The target was KdsC, the 3-deoxy-D-manno-octulosonate 8-phosphate phosphatase of Gammaproteobacteria.

Target sequence: MTFLDRPDEALTPAQRAAGIRLAVFDVDGVMTDGRLYLGPDGGETKTMHIRDGLGLKRLSAAGVEIAVISGRPSPPVAARLADLGVQEVHMACDDKTAKLAELREARSLADGQIAVMGDDLPDLDIMRSAGLALTVADAVPEIREIAHWVSAAPGGHGAVREACELIIAAVEAD

Starting minibinder sequence: MKLIRYARYKAEDLSPEQAEEIIDELLEELGEEPEESVEIDYESGVLFTIVTEDYVIWLFVSKETKTVYSWLFRRE

A model of the two together, with the target as the first chain:
């Protein structure tokens, strides 16, 4: 088996996507443009793209579970994700590596079956561990360097939809 | 604040009684009384936020997916 493994052979993003069973997304800078509109009462506003919502629903319908891991608490984001039917909505998580390990172990998944989409340094370690590391066009350089795939759109402008369609096409073609 | 518990499950009945029962059971488990309670209606569901001395609870009851989401956070 080892001589057939060819561990140094590069896989395309589509080839990596074919085996994905869990897709993990960040919120800020991925589903949003990363901006915070801060109010005088300490509230914050951010925008999410409707096109990403349909992408997430389509991805779930294709049999891929979706998890969101965010370091920030946001009731309206949590409500939106719940309304979209996202299976795992983990807000206010400061250790993304630990949370990902928890989700992986609960599902008995191999690293190669997990996709992670992030845009900034808190996502670096979980993206490095993923079978498919995805990012957005405007991600920080460190993240773009290790990603297997980079969206055409920036965060919050349909990048998540593009990632969803990549995975859907690969999973359904197998 | 920091997430300490998350749950998601199907709800065949999206009644306010069901949501209240879930919240009451969790408050009894925590041994604390609510200090603040906020209910926000969205087109496809309702988000309940309950604040106690040490905890924050979010409960989302989705009409669209007939699903209940529950979050428990430690305030500090």

All structures and outcomes described here were computed, and none was measured in an experiment.

## Mutant 1

The binder received F60→K + T65→V. F60 had rested against the target's A79, A82 and D83, while T65 had no lasting contact. The mutant was predicted to bind better and became the parent sequence. K60 kept the A79 contact and formed a salt bridge with D83, and V65 touched the target's G85. Binder S62 also gained a hydrogen bond to D83, and binder L3 reached C93. Giving the acidic D83 polar partners may have helped, although the two replacements were not tested separately.

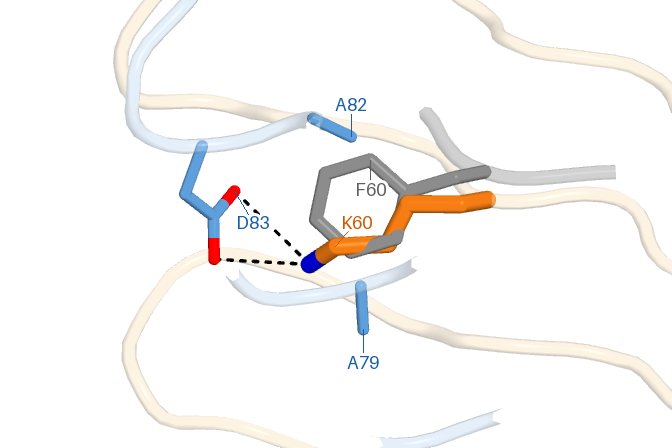
F60→K near A79, A82 and D83, with the old side chain gray, the new one orange and target residues blue. The close-ups each come from a single predicted structure, whose polar contacts are dashed; a bond that most other predictions lack is treated as absent in the text.

## Mutant 2

E64→N altered a binder loop residue that lay against the target's D83. This single replacement was predicted to weaken binding sharply, and no reliable binding pose emerged. The contacts did not explain why removing a negative charge beside an aspartate cost so much.

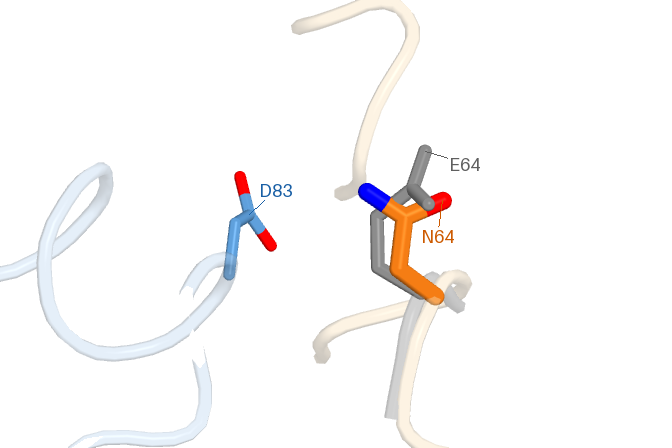
E64→N beside target D83, overlaid on the parent's pose.

## Mutant 3

Next came Y6→F + E53→K + K60→Y + S62→A. Y6 had lain along target residues 88–90 and hydrogen-bonded to the backbone of Q87 and V89. K60 and S62 both bonded to D83, and E53 had no steady partner. The mutant was predicted to bind far worse, with no dependable pose. Losing the serine hydroxyl and the salt bridge together may have left D83 poorly matched, but no single cause could be isolated.

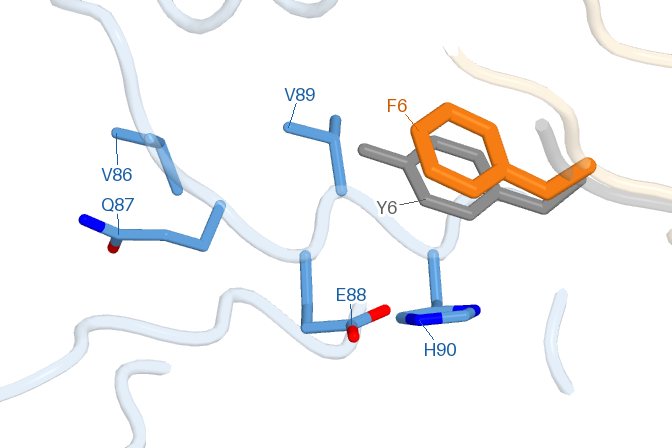
Y6→F near target residues 86–90, overlaid on the parent's pose.

## Mutant 4

In S62→P + E64→N + Y69→A + F73→L, the first two positions had contacted the target's D83. Y69 had covered A82 and V89 and hydrogen-bonded to the backbone of A82 and V86, while F73 touched M91 and A92. The set was predicted to weaken binding greatly, leaving the pose uncertain. E64→N had already done that alone. Losing two aromatic rings and placing a proline in a strand plausibly added to the damage.

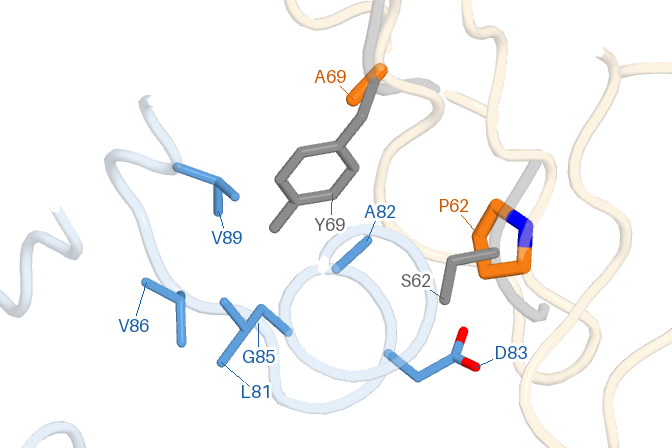
Y69→A and S62→P near target A82, D83, V86 and V89, overlaid on the parent's pose.

## Mutant 5

This mutant combined L3→G + Y6→M + Y42→W + E64→D. L3 had paired its backbone with the target's A92 and touched H90 and C93. Y6 lay along residues 87–90, Y42 against A79 and E64 against D83. It was predicted to bind much worse, and the model could not place it with confidence. Flexible glycine may have loosened the strand pairing, though any of the four could have contributed.

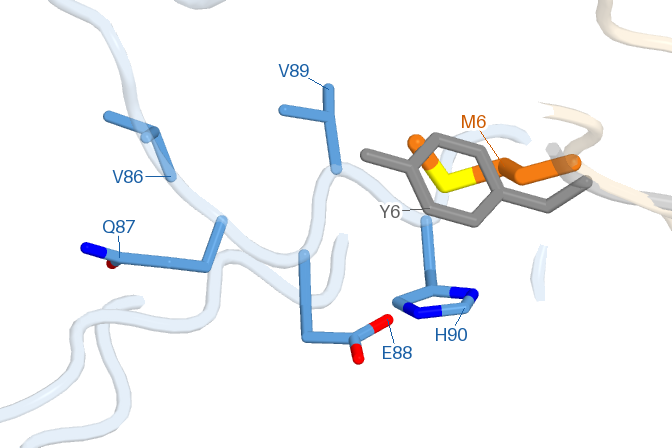
Y6→M near target residues 86–90, overlaid on the parent's pose.

## Mutant 6

T49→I changed a residue in the binder's third strand that had no consistent target contact. The replacement was predicted to weaken binding severely, and no trustworthy pose was found. The parent's contacts offered no explanation.

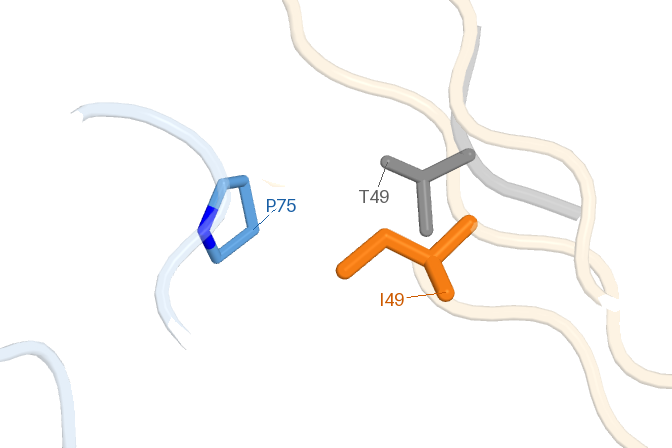
T49→I near target P75.

## Mutant 7

Y6→M + S44→L + S62→A + E64→S replaced the tyrosine along target residues 87–90 and three neighbors of D83, of which both serines hydrogen-bonded to it. The mutant was predicted to bind far worse and lacked a convincing pose. Leucine and alanine side chains cannot donate hydrogen bonds, so D83 probably lost partners it needed.

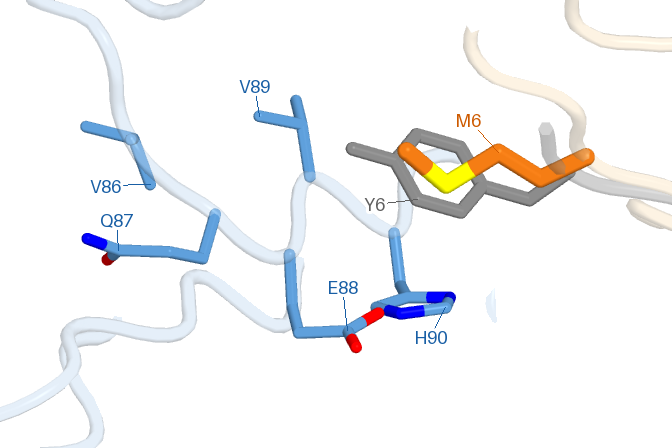
Y6→M beside target Q87, E88, V89 and H90, overlaid on the parent's pose.

## Mutant 8

The replacements were R8→E + L47→I + K60→I + S62→N. R8 had touched the target's Q87 and L47 its P75, while K60 and S62 bonded to D83. Together they were predicted to weaken binding greatly, with no clear pose remaining. One possible reason was that isoleucine at 60 offered D83 neither a charge nor a hydrogen bond.

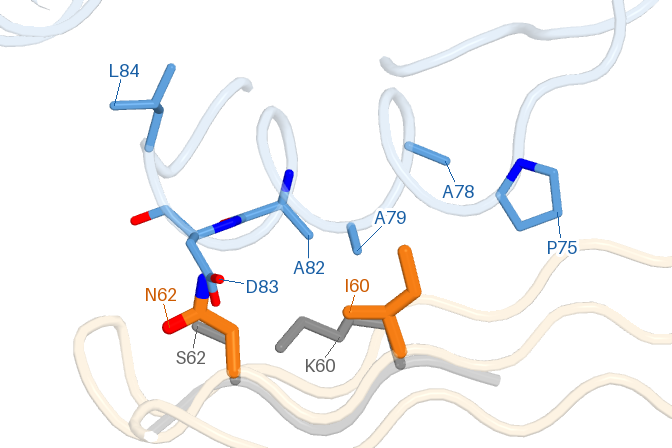
K60→I and S62→N near target A79, A82 and D83, overlaid on the parent's pose.

## Mutant 9

K2→R + L3→M + S44→H + L47→F came next. K2 had only grazed the target's A92, L3 paired with its backbone, S44 hydrogen-bonded to D83 and L47 touched P75. The mutant was predicted to bind much worse, in a different pose. M3 now paired with V89 and touched A82, while R2 formed a salt bridge with E88. F47 stayed on P75, but H44 had no steady contact. The first strand had apparently slipped along the target, and its new bonds did not compensate.

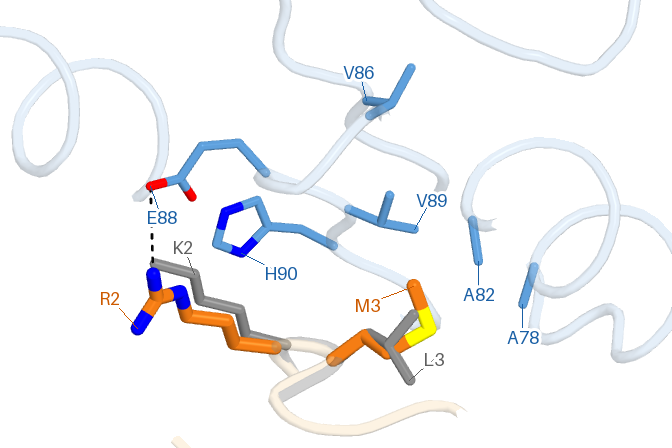
L3→M and K2→R near target A82, E88, V89 and H90, with the parent overlaid on the new pose.

## Mutant 10

L3→E exchanged the leucine that touched the target's H90 and C93 and paired with the A92 backbone. It was predicted to strengthen binding, and this mutant became the parent sequence. E3 retained all those contacts, added hydrogen bonds to H90 and the M91 backbone, and formed a salt bridge with K99. Glutamate seemed to suit the site because its stem could pack while its carboxylate reached polar groups that leucine could not use.

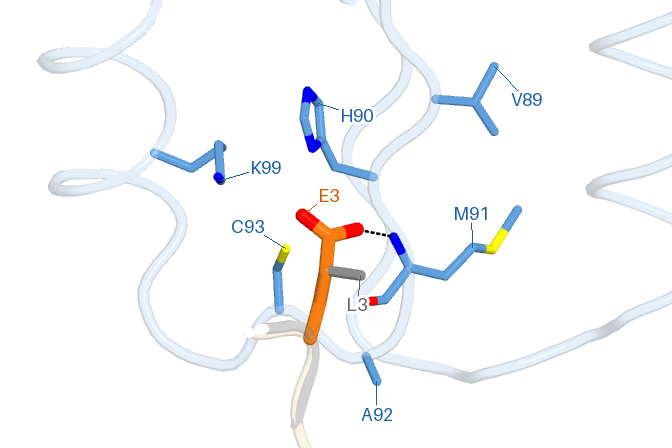
L3→E among target H90, M91, A92, C93 and K99.

## Mutant 11

R5→K swapped one basic residue for another at a first-strand position without a lasting target contact. The mutant was predicted to bind about as well as the parent sequence, which was retained. K5 also stayed clear of the target, probably explaining the indifference, although binder K2 picked up a contact with D94.

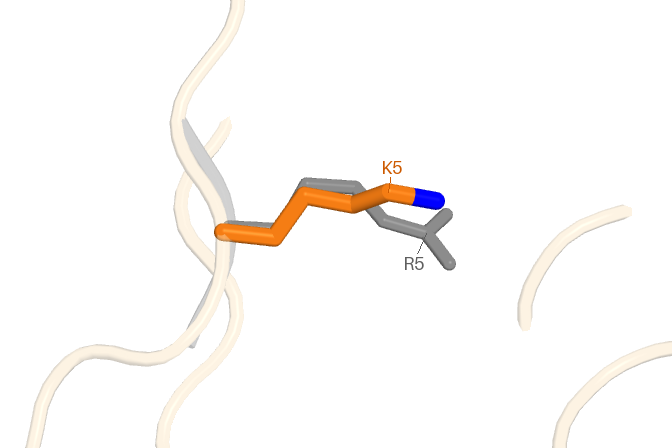
R5→K, with no target residue close enough to be drawn.

## Mutant 12

L47→A + F73→A shortened the side chains resting on the target's P75 and on M91 and A92, respectively. The pair was predicted to weaken binding drastically, and no reliable pose remained. Alanine was probably too small to cover these nonpolar surfaces, though the share of each position was unknown.

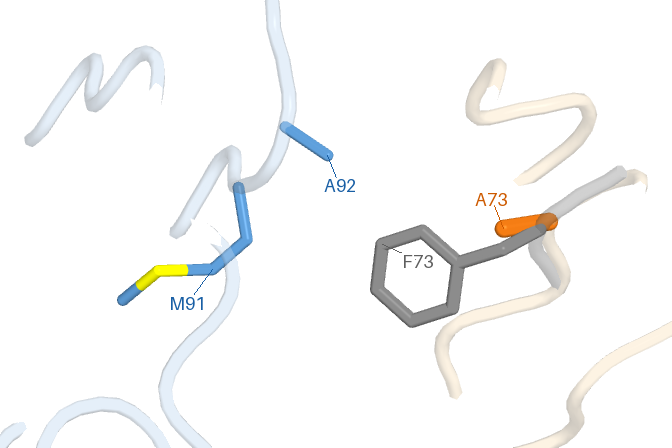
F73→A near target M91 and A92, overlaid on the parent's pose.

## Mutant 13

In R8→S + D54→N + V65→T + R74→E, only R8 and V65 had steady target contacts, with Q87 and G85 respectively. The mutant was predicted to bind worse. S8 hydrogen-bonded to the Q87 backbone, and N54 and E74 remained out of contact. T65 touched D83 instead of G85, binder S62 packed less against D83, and binder K60 reached A82. The result fit a preference for valine at 65, without isolating it.

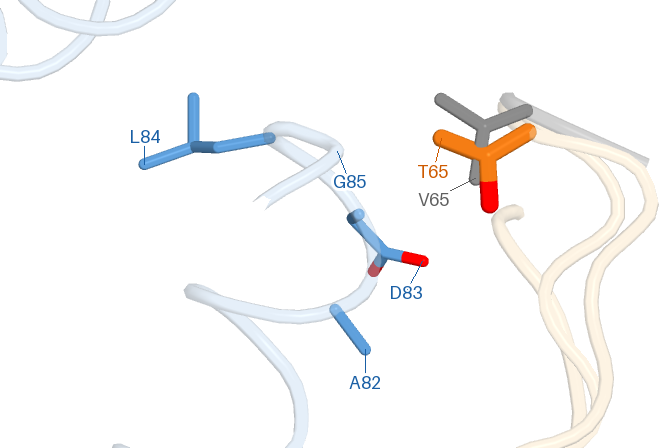
V65→T near target A82, D83, L84 and G85.

## Mutant 14

This mutant carried Y6→F + I50→V + L59→V + K60→Y. Y6 had hydrogen-bonded to the target backbone at Q87 and V89, and K60 touched A79 and formed the D83 salt bridge. I50 and L59 had no steady target contacts. The combination was predicted to strengthen binding and became the parent sequence.

F6 still lay along residues 88–90, without the hydrogen bonds. Y60 covered A79, A82 and D83 and hydrogen-bonded to D83, perhaps uniting the packing of the original phenylalanine with a polar partner for the acid. Neither new valine engaged the target. Binder Y69 lost its bond to A82, and S62 kept its hydrogen bond to D83 but packed less closely. Y6→F and K60→Y had also appeared in mutant 3, so that loss probably depended on the accompanying replacements or the earlier parent sequence.

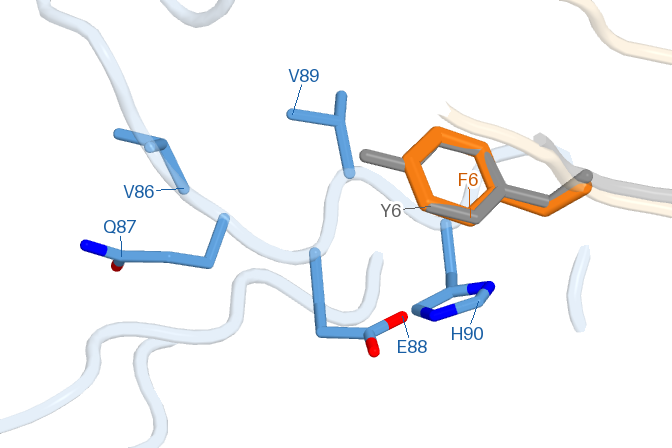
Y6→F alongside target residues 86–90.

## Mutant 15

S44→H + W71→V replaced a serine hydrogen-bonded to the target's D83 and a tryptophan that touched A78 and V89 and bonded to the V89 backbone. The mutant was predicted to bind far worse. H44 touched D83 without a hydrogen bond, and V71 lost steady contact with the target. Valine lacks both the reach and the ring NH of tryptophan, which likely accounted for part of the loss.

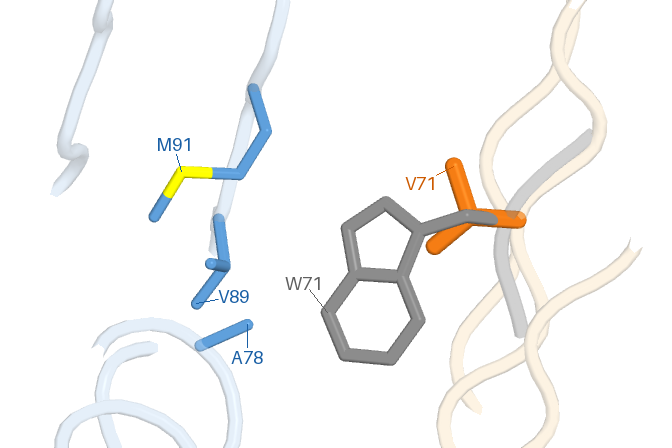
W71→V near target A78, V89 and M91.

## Mutant 16

E3→S + W58→F + V65→N + Y69→W altered four contact residues. E3 had engaged target residues 90–93 and K99, and W58 spanned P73, S74, P75, A78 and M91. V65 touched G85, while Y69 covered A82 and V89 and bonded to the V86 backbone. These replacements were predicted to weaken binding substantially.

S3 retained only its contacts with A92, and F58 only P75 and M91. W69 added Q87 but lost the V86 bond, and binder Y42 left A79. New bonds from N65 to the A82 and D83 backbone, and a contact from binder W71 to M91, apparently could not offset the losses.

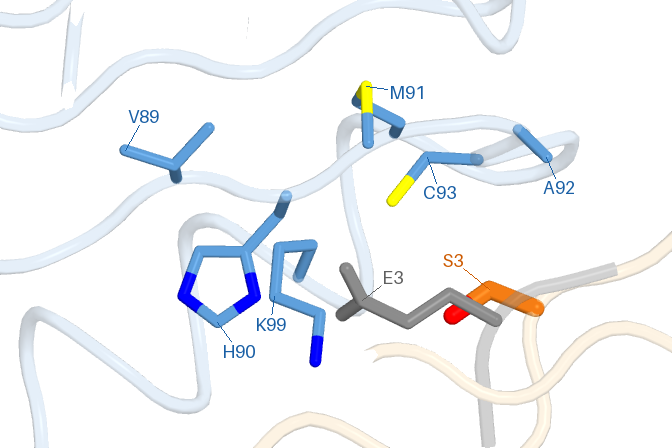
E3→S near target H90, M91, A92, C93 and K99.

## Mutant 17

T49→I was tried again in the current parent sequence, where T49 still had no steady target contact. It was predicted to leave binding essentially unchanged and was not kept. I49 touched the target's P75, and binder Y69 regained its bond to the A82 backbone, without evident benefit. The contrast with mutant 6 suggested that a replacement's effect depended on the surrounding sequence.

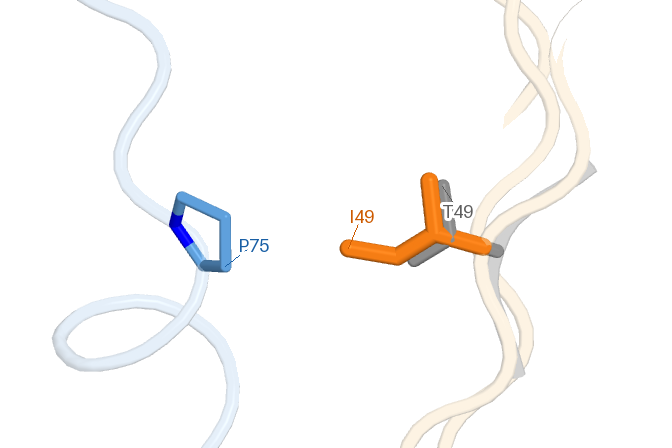
T49→I beside target P75.

## What the predictions favored

The best design was mutant 14, which carried L3→E + Y6→F + I50→V + L59→V + F60→Y + T65→V relative to the start. It was predicted to bind far better than the starting minibinder, with a confidently modelled interface.

Final sequence: MKEIRFARYKAEDLSPEQAEEIIDELLEELGEEPEESVEIDYESGVLFTVVTEDYVIWVYVSKEVKTVYSWLFRRE

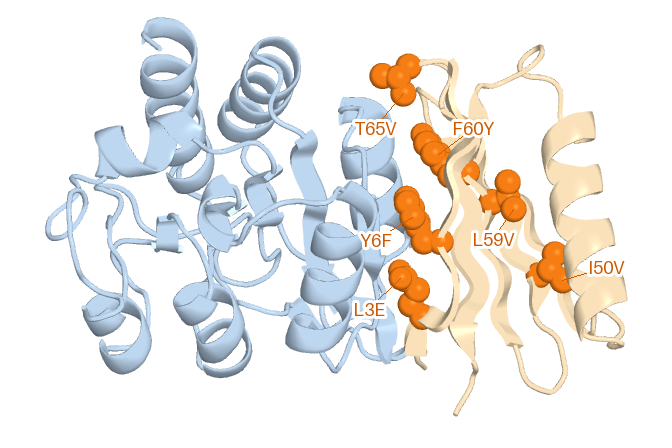
The final complex, with the target pale blue, the binder pale orange and side chains differing from the start as orange spheres.

The predictions favored a first strand paired with the target's A92, with glutamate at binder position 3 reaching H90 and K99. This was the only gain traced to a single replacement. An aromatic ring at position 6 lay along target residues 88–90, and its hydroxyl appeared dispensable.

Large binder side chains covered the target's nonpolar surface: L47 and W58 at P75, Y69 and W71 at V89, and F73 at M91 and A92. Around the target's D83, the predictions favored hydrogen-bond donors, namely S44, S62 and a Y60 that also covered A79 and A82. The adjacent binder loop fared best with E64 beside D83 and V65 against G85.

The changes to avoid were shrinking the large packing residues, removing donors around D83, shortening E64 and shifting the pairing of the first strand. Most of these were seen only in combinations, so they were better supported as patterns than as rules for individual positions.